# Antibody contacts on a Calditerricola peptidoglycan binding-like domain

The starting design is an antibody Fv set against a largely helical face of a peptidoglycan binding-like domain-containing protein from Calditerricola satsumensis.

Target: MVIDGPLFGYAGVEYRKLVRGDRGSLVVLVQNRLRAAGYYKGSCHGVFDGATEYAVKRFQRAWGLPVTGLIGWQDYVALGLIE

Starting design: VH: DVQLQESGPSLVKPSQTLSLTCSVTGDSITLGIWSWIRKFPGNRLEYMGYVNPGGLTYYNPSLKSRISITRDTSKNQYYLDLNSVTTEDTATYYCANHFEGYWGQGTLVTVSA VL: DIVLTQSPATLSVTPGNSVSLSCRASQSVSILLHWYQQKSHESPRLLIKFTSQLMSGIPSRFSGSGSGTDFTLSINSVETEDFGMYFCQQVRYNSWTFGGGTKLEIK

The predicted pose of the binder on its target:
Amino acid sequence: MVIDGPLFGYAGVEYRKLVRGDRGSLVVLVQNRLRAAGYYKGSCHGVFDGATEYAVKRFQRAWGLPVTGLIGWQDYVALGLIE
Amino acid sequence: DVQLQESGPSLVKPSQTLSLTCSVTGDSITLGIWSWIRKFPGNRLEYMGYVNPGGLTYYNPSLKSRISITRDTSKNQYYLDLNSVTTEDTATYYCANHFEGYWGQGTLVTVSA
Amino acid sequence: DIVLTQSPATLSVTPGNSVSLSCRASQSVSILLHWYQQKSHESPRLLIKFTSQLMSGIPSRFSGSGSGTDFTLSINSVETEDFGMYFCQQVRYNSWTFGGGTKLEIK
Repeated sequence: MVIDGPLFGYAGVEYRKLVRGDRGSLVVLVQNRLRAAGYYKGSCHGVFDGATEYAVKRFQRAWGLPVTGLIGWQDYVALGLIE
Repeated sequence: DVQLQESGPSLVKPSQTLSLTCSVTGDSITLGIWSWIRKFPGNRLEYMGYVNPGGLTYYNPSLKSRISITRDTSKNQYYLDLNSVTTEDTATYYCANHFEGYWGQGTLVTVSA
Repeated sequence: DIVLTQSPATLSVTPGNSVSLSCRASQSVSILLHWYQQKSHESPRLLIKFTSQLMSGIPSRFSGSGSGTDFTLSINSVETEDFGMYFCQQVRYNSWTFGGGTKLEIK
């Protein structure tokens, strides 16, 4: 499940707070979800860079979430990455 | 203050396309999720679809073959086209950015011969 | 498709008493559930987003709780301006389905 449409199923990942500078497969998943919904334009390289942070803020503003630029519990839920 | 105003015909004949405009002031339509919702007689609400900041659209599957939502960012307006209407499409139509709680006043559209 | 079942369909209450309105989803919507009030001849008014986040300007006597499939809107000490229709809406799946509504009316 993606936030703006049913591109793929609910991922069910383990919660980890993601901030600028973080790396790894969860960042790839976040970038993929944000790109599928049109918030992110870059490659899904797994580095939480400035372009990723900007995309997170755009997503948060559109969804009425706190505009923090980081991925917390509510952001994971809205992105369909956890329950 | 953010304001939304629906405009368009109040009467549409069966088989025609229902076309509505939502004019938005006080915020940019490129910064939110902008929706169309309708309320049928009998107080049933149906979510129709939205356009997001990137210009992508998502539609209620029940309407997918008949609905189109578009926008003109230079006019700060977004639009609903509902094709091949029947009397069952008679409803009050709302435009909304409902995550922020902004709704238009609604416009009643009657589909009648 | 996701079905949201609201109960009761009509709830009669004397002002000053407290009520709870139920919304049950046919499959988990996590916390992605909103509550609206709609009075006669008005547009829907967003009360609570994401299960429990009270919107600015909404009286603190309103609160929301739940997760997954079972959600509750609570109104502590109902006031006369609270009478009207209440709808829940899920925003997890693309249909963004509304419930059928609960009418809150004076007893």

The structures are models, so every effect on binding described here is a prediction. H: and L: mark heavy- and light-chain residues, numbered sequentially along each chain; unprefixed residues belong to the target.

H:Ile33, H:Phe99, L:Phe50 and L:Trp96 gather around Trp63. Nearby, H:Leu31 rests against Arg61, and H:Pro53 against Tyr39 and Ala62. L:Leu32 covers Val77 and Ala78, while L:Arg92 forms a salt bridge with Glu83. Each step is built on, and compared with, the best design so far.

## CDR-L1 and the Gln74 helix

Step 1 is L:Ile31Tyr, where the isoleucine only grazes Gln74 and Val77. The change is predicted to stabilize the complex and is kept. Tyrosine lies against Trp73, Gln74 and Val77 and hydrogen-bonds to the Gln74 backbone. Its longer reach and hydroxyl probably outweigh the loss of H:Tyr50's packing against Asp4 and L:Gln53's hydrogen bond to Gln74.

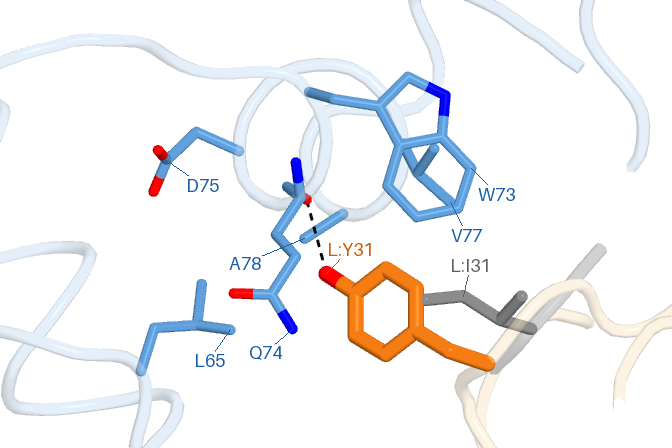
L:Ile31Tyr beside Trp73, Gln74 and Val77, with the old side chain gray, the new one orange and target residues blue. The close-ups each come from a single predicted structure, whose polar contacts are dashed; a bond that most other predictions lack is treated as absent in the text.

## The loops around Ala37 and Ala62

Step 2 combines H:Gly32Pro and L:Tyr93Arg, whose original residues brush Ala62 and Asp4, respectively. The predicted effect is strongly negative, and the model cannot place the antibody reliably. Proline may distort CDR-H1, though the arginine could also be responsible.

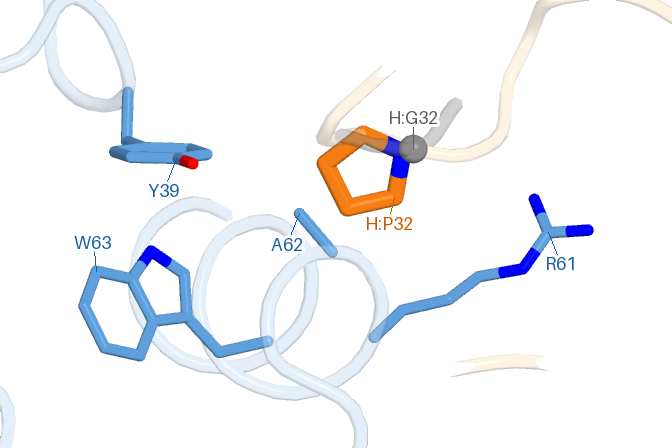
H:Gly32Pro near Arg61, Ala62 and Trp63, overlaid on the earlier pose.

Step 3 pairs H:Leu56Ile, at a contact with Ala37, with L:Tyr93Asp, where tyrosine skims Asp4. Predicted stability is about the same, so neither is adopted. Isoleucine keeps the Ala37 contact and aspartate finds no lasting partner, suggesting that the tyrosine contributes little.

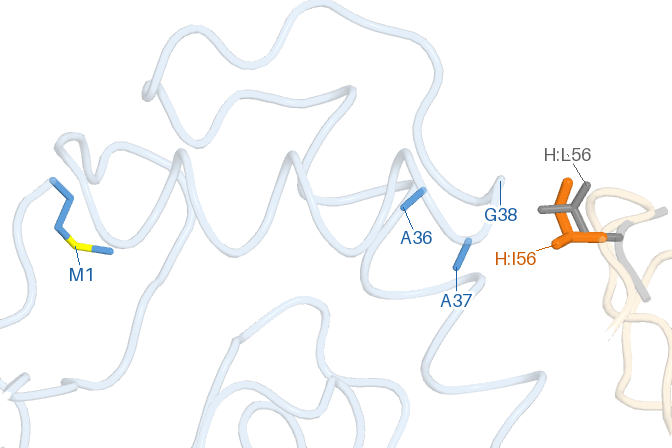
H:Leu56Ile beside Ala36, Ala37 and Gly38.

Step 4 makes H:Ile33Tyr and L:Leu32His. The isoleucine sits against Ala62 and Trp63, the leucine against Val77. Together the changes are expected to hurt badly, and no dependable binding arrangement emerges. Tyrosine may crowd its site, or histidine may be too polar for Val77.

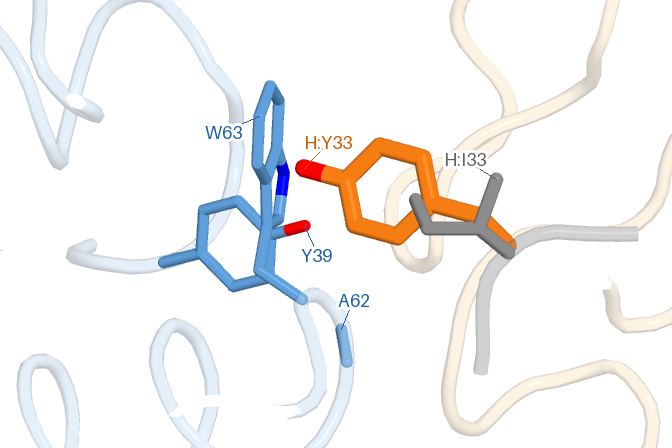
H:Ile33Tyr near Tyr39, Ala62 and Trp63, overlaid on the earlier pose.

## The CDR3 loops and the Arg61–Trp63 patch

Step 5 brings H:His98Gln and H:Glu100His. The original histidine has no persistent target contact, and the glutamate just reaches Arg61. The pair is expected to help and is carried forward. H:His100 hydrogen-bonds to the Arg61 backbone, H:Leu56 gains contact with Gly38, and H:Gln98 stays clear of the target. Histidine can donate a hydrogen bond to a carbonyl, which charged glutamate cannot, although an indirect contribution from glutamine remains possible.

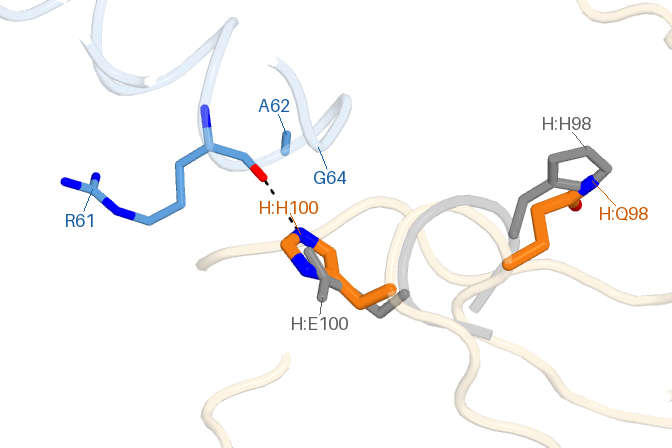
H:Glu100His and H:His98Gln with Arg61, Ala62 and Gly64.

In step 6, L:Val91Leu and L:Tyr93His replace residues in faint contact with Trp63 and Glu83, respectively. The predicted effect is positive, and both stay. The contacts do not explain the gain: leucine still only grazes Trp63, histidine has no regular partner, and both the H:Leu56–Gly38 contact and the L:Arg92–Glu83 salt bridge disappear.

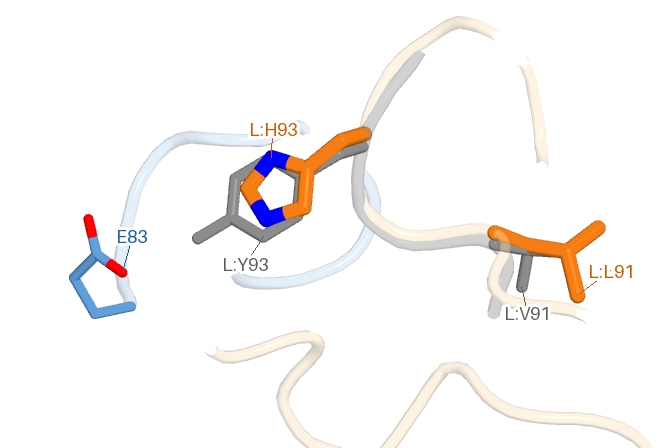
L:Val91Leu and L:Tyr93His with Glu83.

Step 7, H:Ile33Val, shortens the side chain lying against Ala62 and Trp63. It is expected to make little difference and is set aside. Valine meets those residues and Tyr39 only lightly, and H:Leu31 loses its packing and backbone hydrogen bond with Arg61. A smaller branched side chain seems tolerable here.

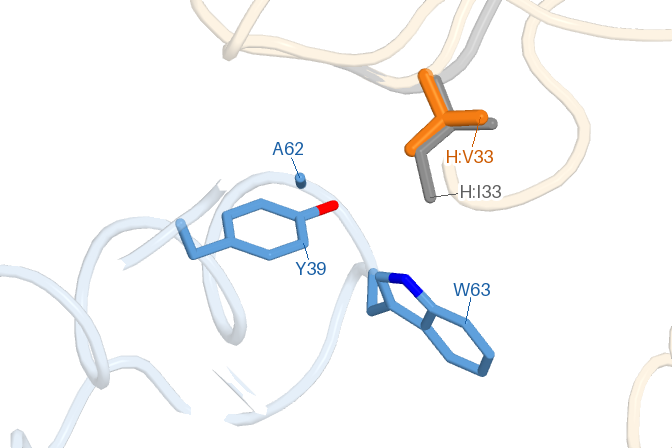
H:Ile33Val beside Tyr39, Ala62 and Trp63.

Step 8 tries H:Phe99Pro and H:His100Tyr, where phenylalanine meets Trp63 and histidine bonds to the Arg61 backbone. This is predicted to destabilize the complex. Proline still contacts Trp63, and tyrosine keeps the hydrogen bond while settling against Arg61 and Gly64, but H:Leu31 loses its backbone bond to Arg61. Giving up the aromatic ring or constraining the loop may cost more than the added contacts return.

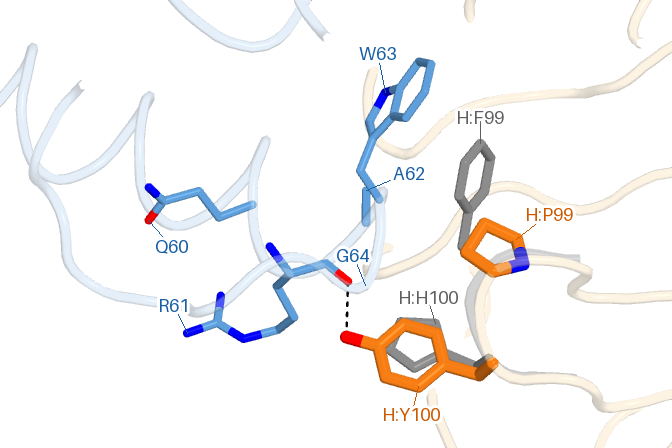
H:His100Tyr and H:Phe99Pro with Arg61, Trp63 and Gly64.

## The nonpolar center and its flanks

Step 9 joins H:Pro53Ser with the reversion L:Tyr31Ile. The proline rests against Tyr39 and Ala62; the tyrosine spans Trp73, Gln74 and Val77 and bonds to the Gln74 backbone. The combination is expected to hurt considerably. Serine merely brushes Tyr39 and Arg58, and isoleucine retains only Val77. Gains elsewhere (L:Ser30 with Glu83, L:Leu32 with Ala78, L:Phe50 with Trp63) do not compensate. Step 1 suggests that losing tyrosine explains some of the cost; serine's share is unknown.

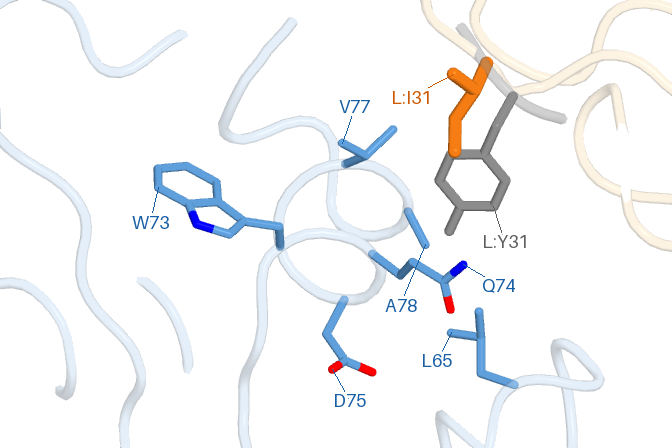
L:Tyr31Ile beside Trp73, Gln74 and Val77.

Step 10 is L:Leu91Glu alone, at a residue just within reach of Trp63. It is predicted to destabilize the complex severely, leaving the antibody's placement uncertain. Valine and leucine both fit here, so the likely problem is burying a charge beside the tryptophan.

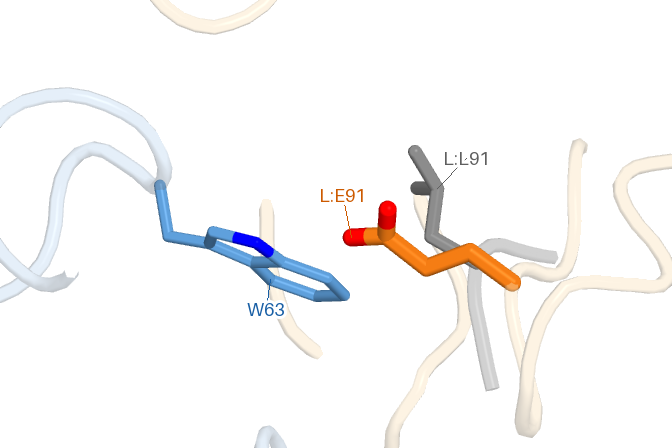
L:Leu91Glu near Trp63, overlaid on the earlier pose.

Step 11 makes H:Leu31Gln and H:Ile33Leu. The original leucine lies along Arg61 and hydrogen-bonds to it through its own backbone, while the isoleucine meets Ala62 and Trp63. The predicted effect is negative. Both replacements keep that packing, but the hydrogen bond goes. Since step 7 loses the same bond without evident cost, glutamine's polarity or leucine's different branching may matter more.

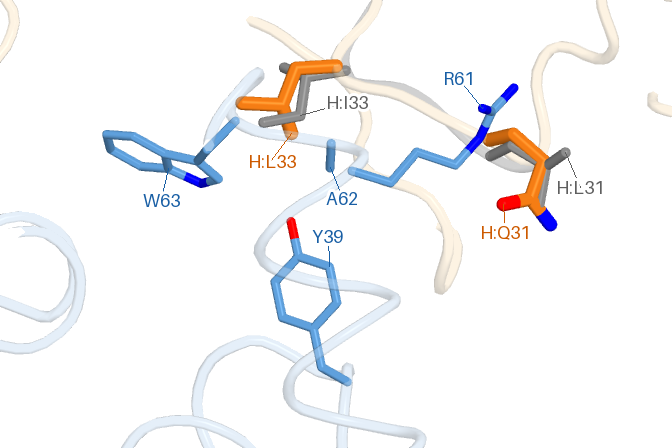
H:Ile33Leu and H:Leu31Gln with Arg61, Ala62 and Trp63.

Step 12 revisits H:Leu56Ile on its own, at the Ala37 contact. Predicted stability hardly moves, and leucine stays. Isoleucine skims Ala36, Ala37 and Gly38, while Arg61 loses both a salt bridge with H:Asp27 and the H:Leu31 backbone bond. This edge apparently accepts either isomer, and those Arg61 links seem dispensable in this variant.

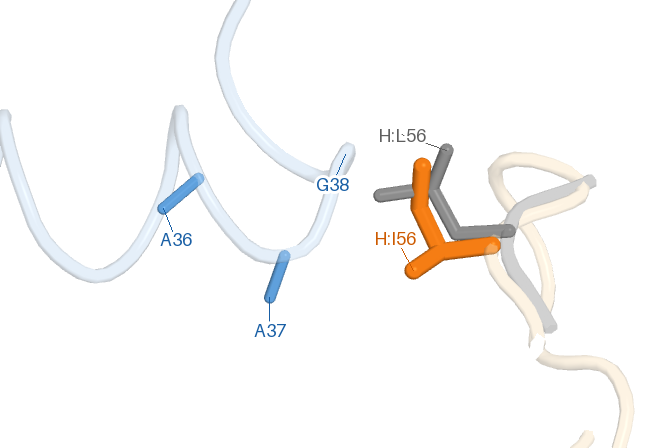
H:Leu56Ile beside Ala36, Ala37 and Gly38.

## Trp63 and the interface rim

Step 13 combines H:Ile33Glu and H:Phe99Trp. Both original residues lie against Trp63, and the isoleucine also against Ala62. A large negative effect is predicted. Glutamate hydrogen-bonds to Tyr39 and Trp63 and stays against the latter, while the new tryptophan meets Ala62 and Trp63. However, L:Leu32 loses its hold on Val77, and L:Trp96 on Trp63. A buried charge, a bulkier ring or both may disturb the light chain's fit.

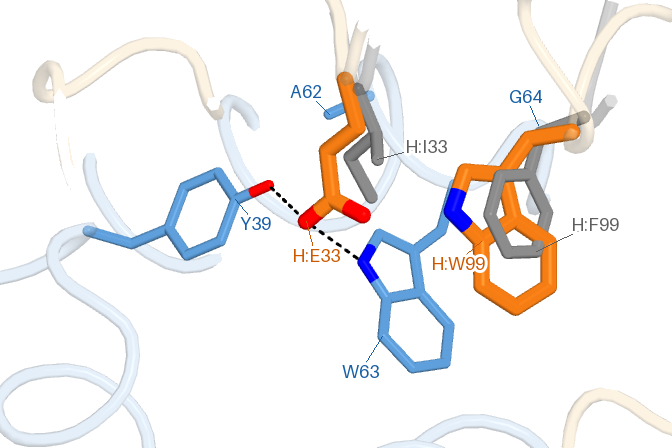
H:Ile33Glu and H:Phe99Trp with Tyr39, Ala62 and Trp63.

Step 14 introduces H:Asp27Lys and H:Leu31Tyr. Aspartate supplies a salt bridge to Arg61, and leucine supplies packing and a backbone hydrogen bond. The pair is expected to hurt. Lysine makes no lasting contact and tyrosine only brushes Ala62, so both positions let go of Arg61. Like charges may also repel.

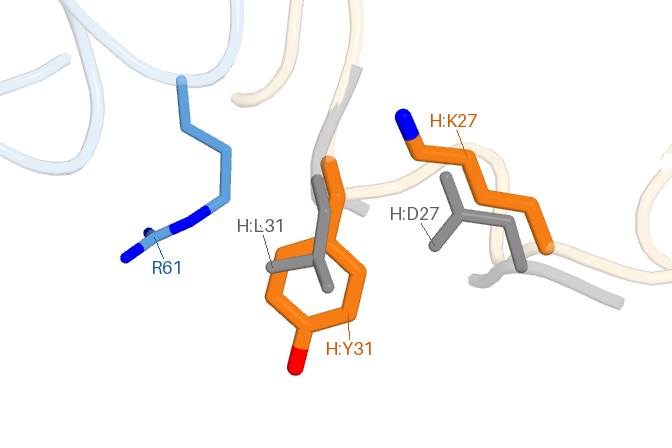
H:Leu31Tyr and H:Asp27Lys with Arg61.

Step 15 pairs L:Tyr31Ser with L:Arg92Glu. The tyrosine covers Trp73, Gln74 and Val77 and bonds to the Gln74 backbone; the arginine loosely borders Val77, Gly80, Ile82 and Glu83. These changes are predicted to destabilize the complex greatly, and the model settles on no trustworthy arrangement. Serine cannot replace the ring's surface, and glutamate may repel Glu83, but their effects cannot be separated.

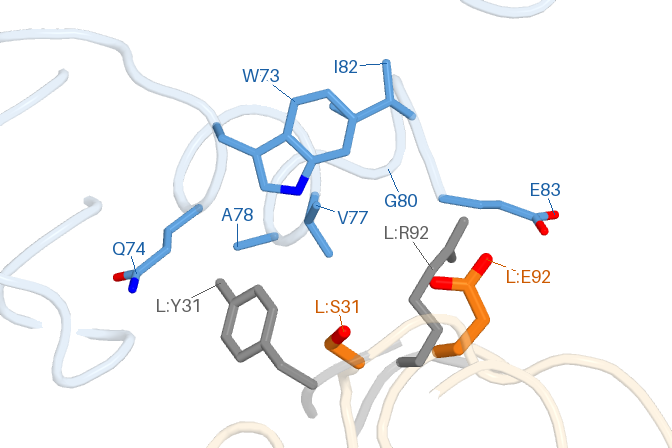
L:Tyr31Ser and L:Arg92Glu with Trp73, Gln74, Val77 and Glu83.

Step 16 makes H:Leu31Lys and H:Phe99Tyr, replacing the leucine that lies against and bonds to Arg61 and the ring that meets Trp63. The predicted effect is sharply negative, with no reliable placement of the antibody. Lysine could repel Arg61, or the added hydroxyl may lack room or a partner.

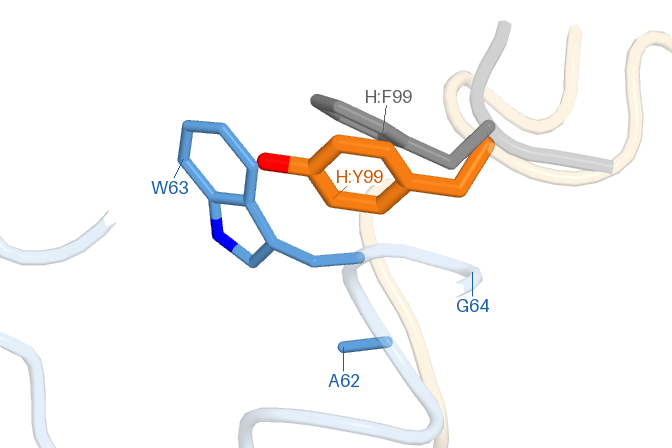
H:Phe99Tyr near Ala62, Trp63 and Gly64, overlaid on the earlier pose.

## The whole interface

The best design overall comes from step 6 and carries H:His98Gln, H:Glu100His, L:Ile31Tyr, L:Val91Leu and L:Tyr93His. Its interface is modeled with confidence, and it is predicted to form a much more stable complex than the starting design.

Final design: VH: DVQLQESGPSLVKPSQTLSLTCSVTGDSITLGIWSWIRKFPGNRLEYMGYVNPGGLTYYNPSLKSRISITRDTSKNQYYLDLNSVTTEDTATYYCANQFHGYWGQGTLVTVSA VL: DIVLTQSPATLSVTPGNSVSLSCRASQSVSYLLHWYQQKSHESPRLLIKFTSQLMSGIPSRFSGSGSGTDFTLSINSVETEDFGMYFCQQLRHNSWTFGGGTKLEIK

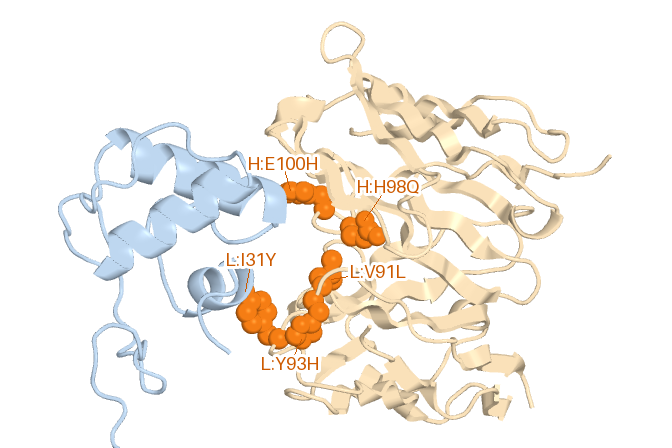
The final complex, with the target pale blue, the binder pale orange and side chains that differ from the start as orange spheres.

The predictions favor a nonpolar enclosure for Trp63, built from a branched aliphatic residue at H:33, rings at H:Phe99 and L:Trp96, and L:Leu32, with L:Leu91 at its edge. They also favor tyrosine at L:31, covering Trp73, Gln74 and Val77 and bonding to the backbone.

Around Arg61, the preferred set is H:Asp27, nonpolar H:Leu31 and a hydrogen-bond donor at H:100, as in H:His100. H:Pro53 and L:Phe50 add packing, and H:Asn52 and L:Lys49 bond to the backbone at Ala37 and Gly64, though none is tested alone. H:56 accepts leucine or isoleucine, and L:93 appears permissive.

The clearest thing to avoid is negative charge at L:91. Paired changes also caution against charge or extra bulk beside Trp63, proline at H:32 or H:99, lysine near Arg61, glutamate near Glu83 and smaller side chains at L:31.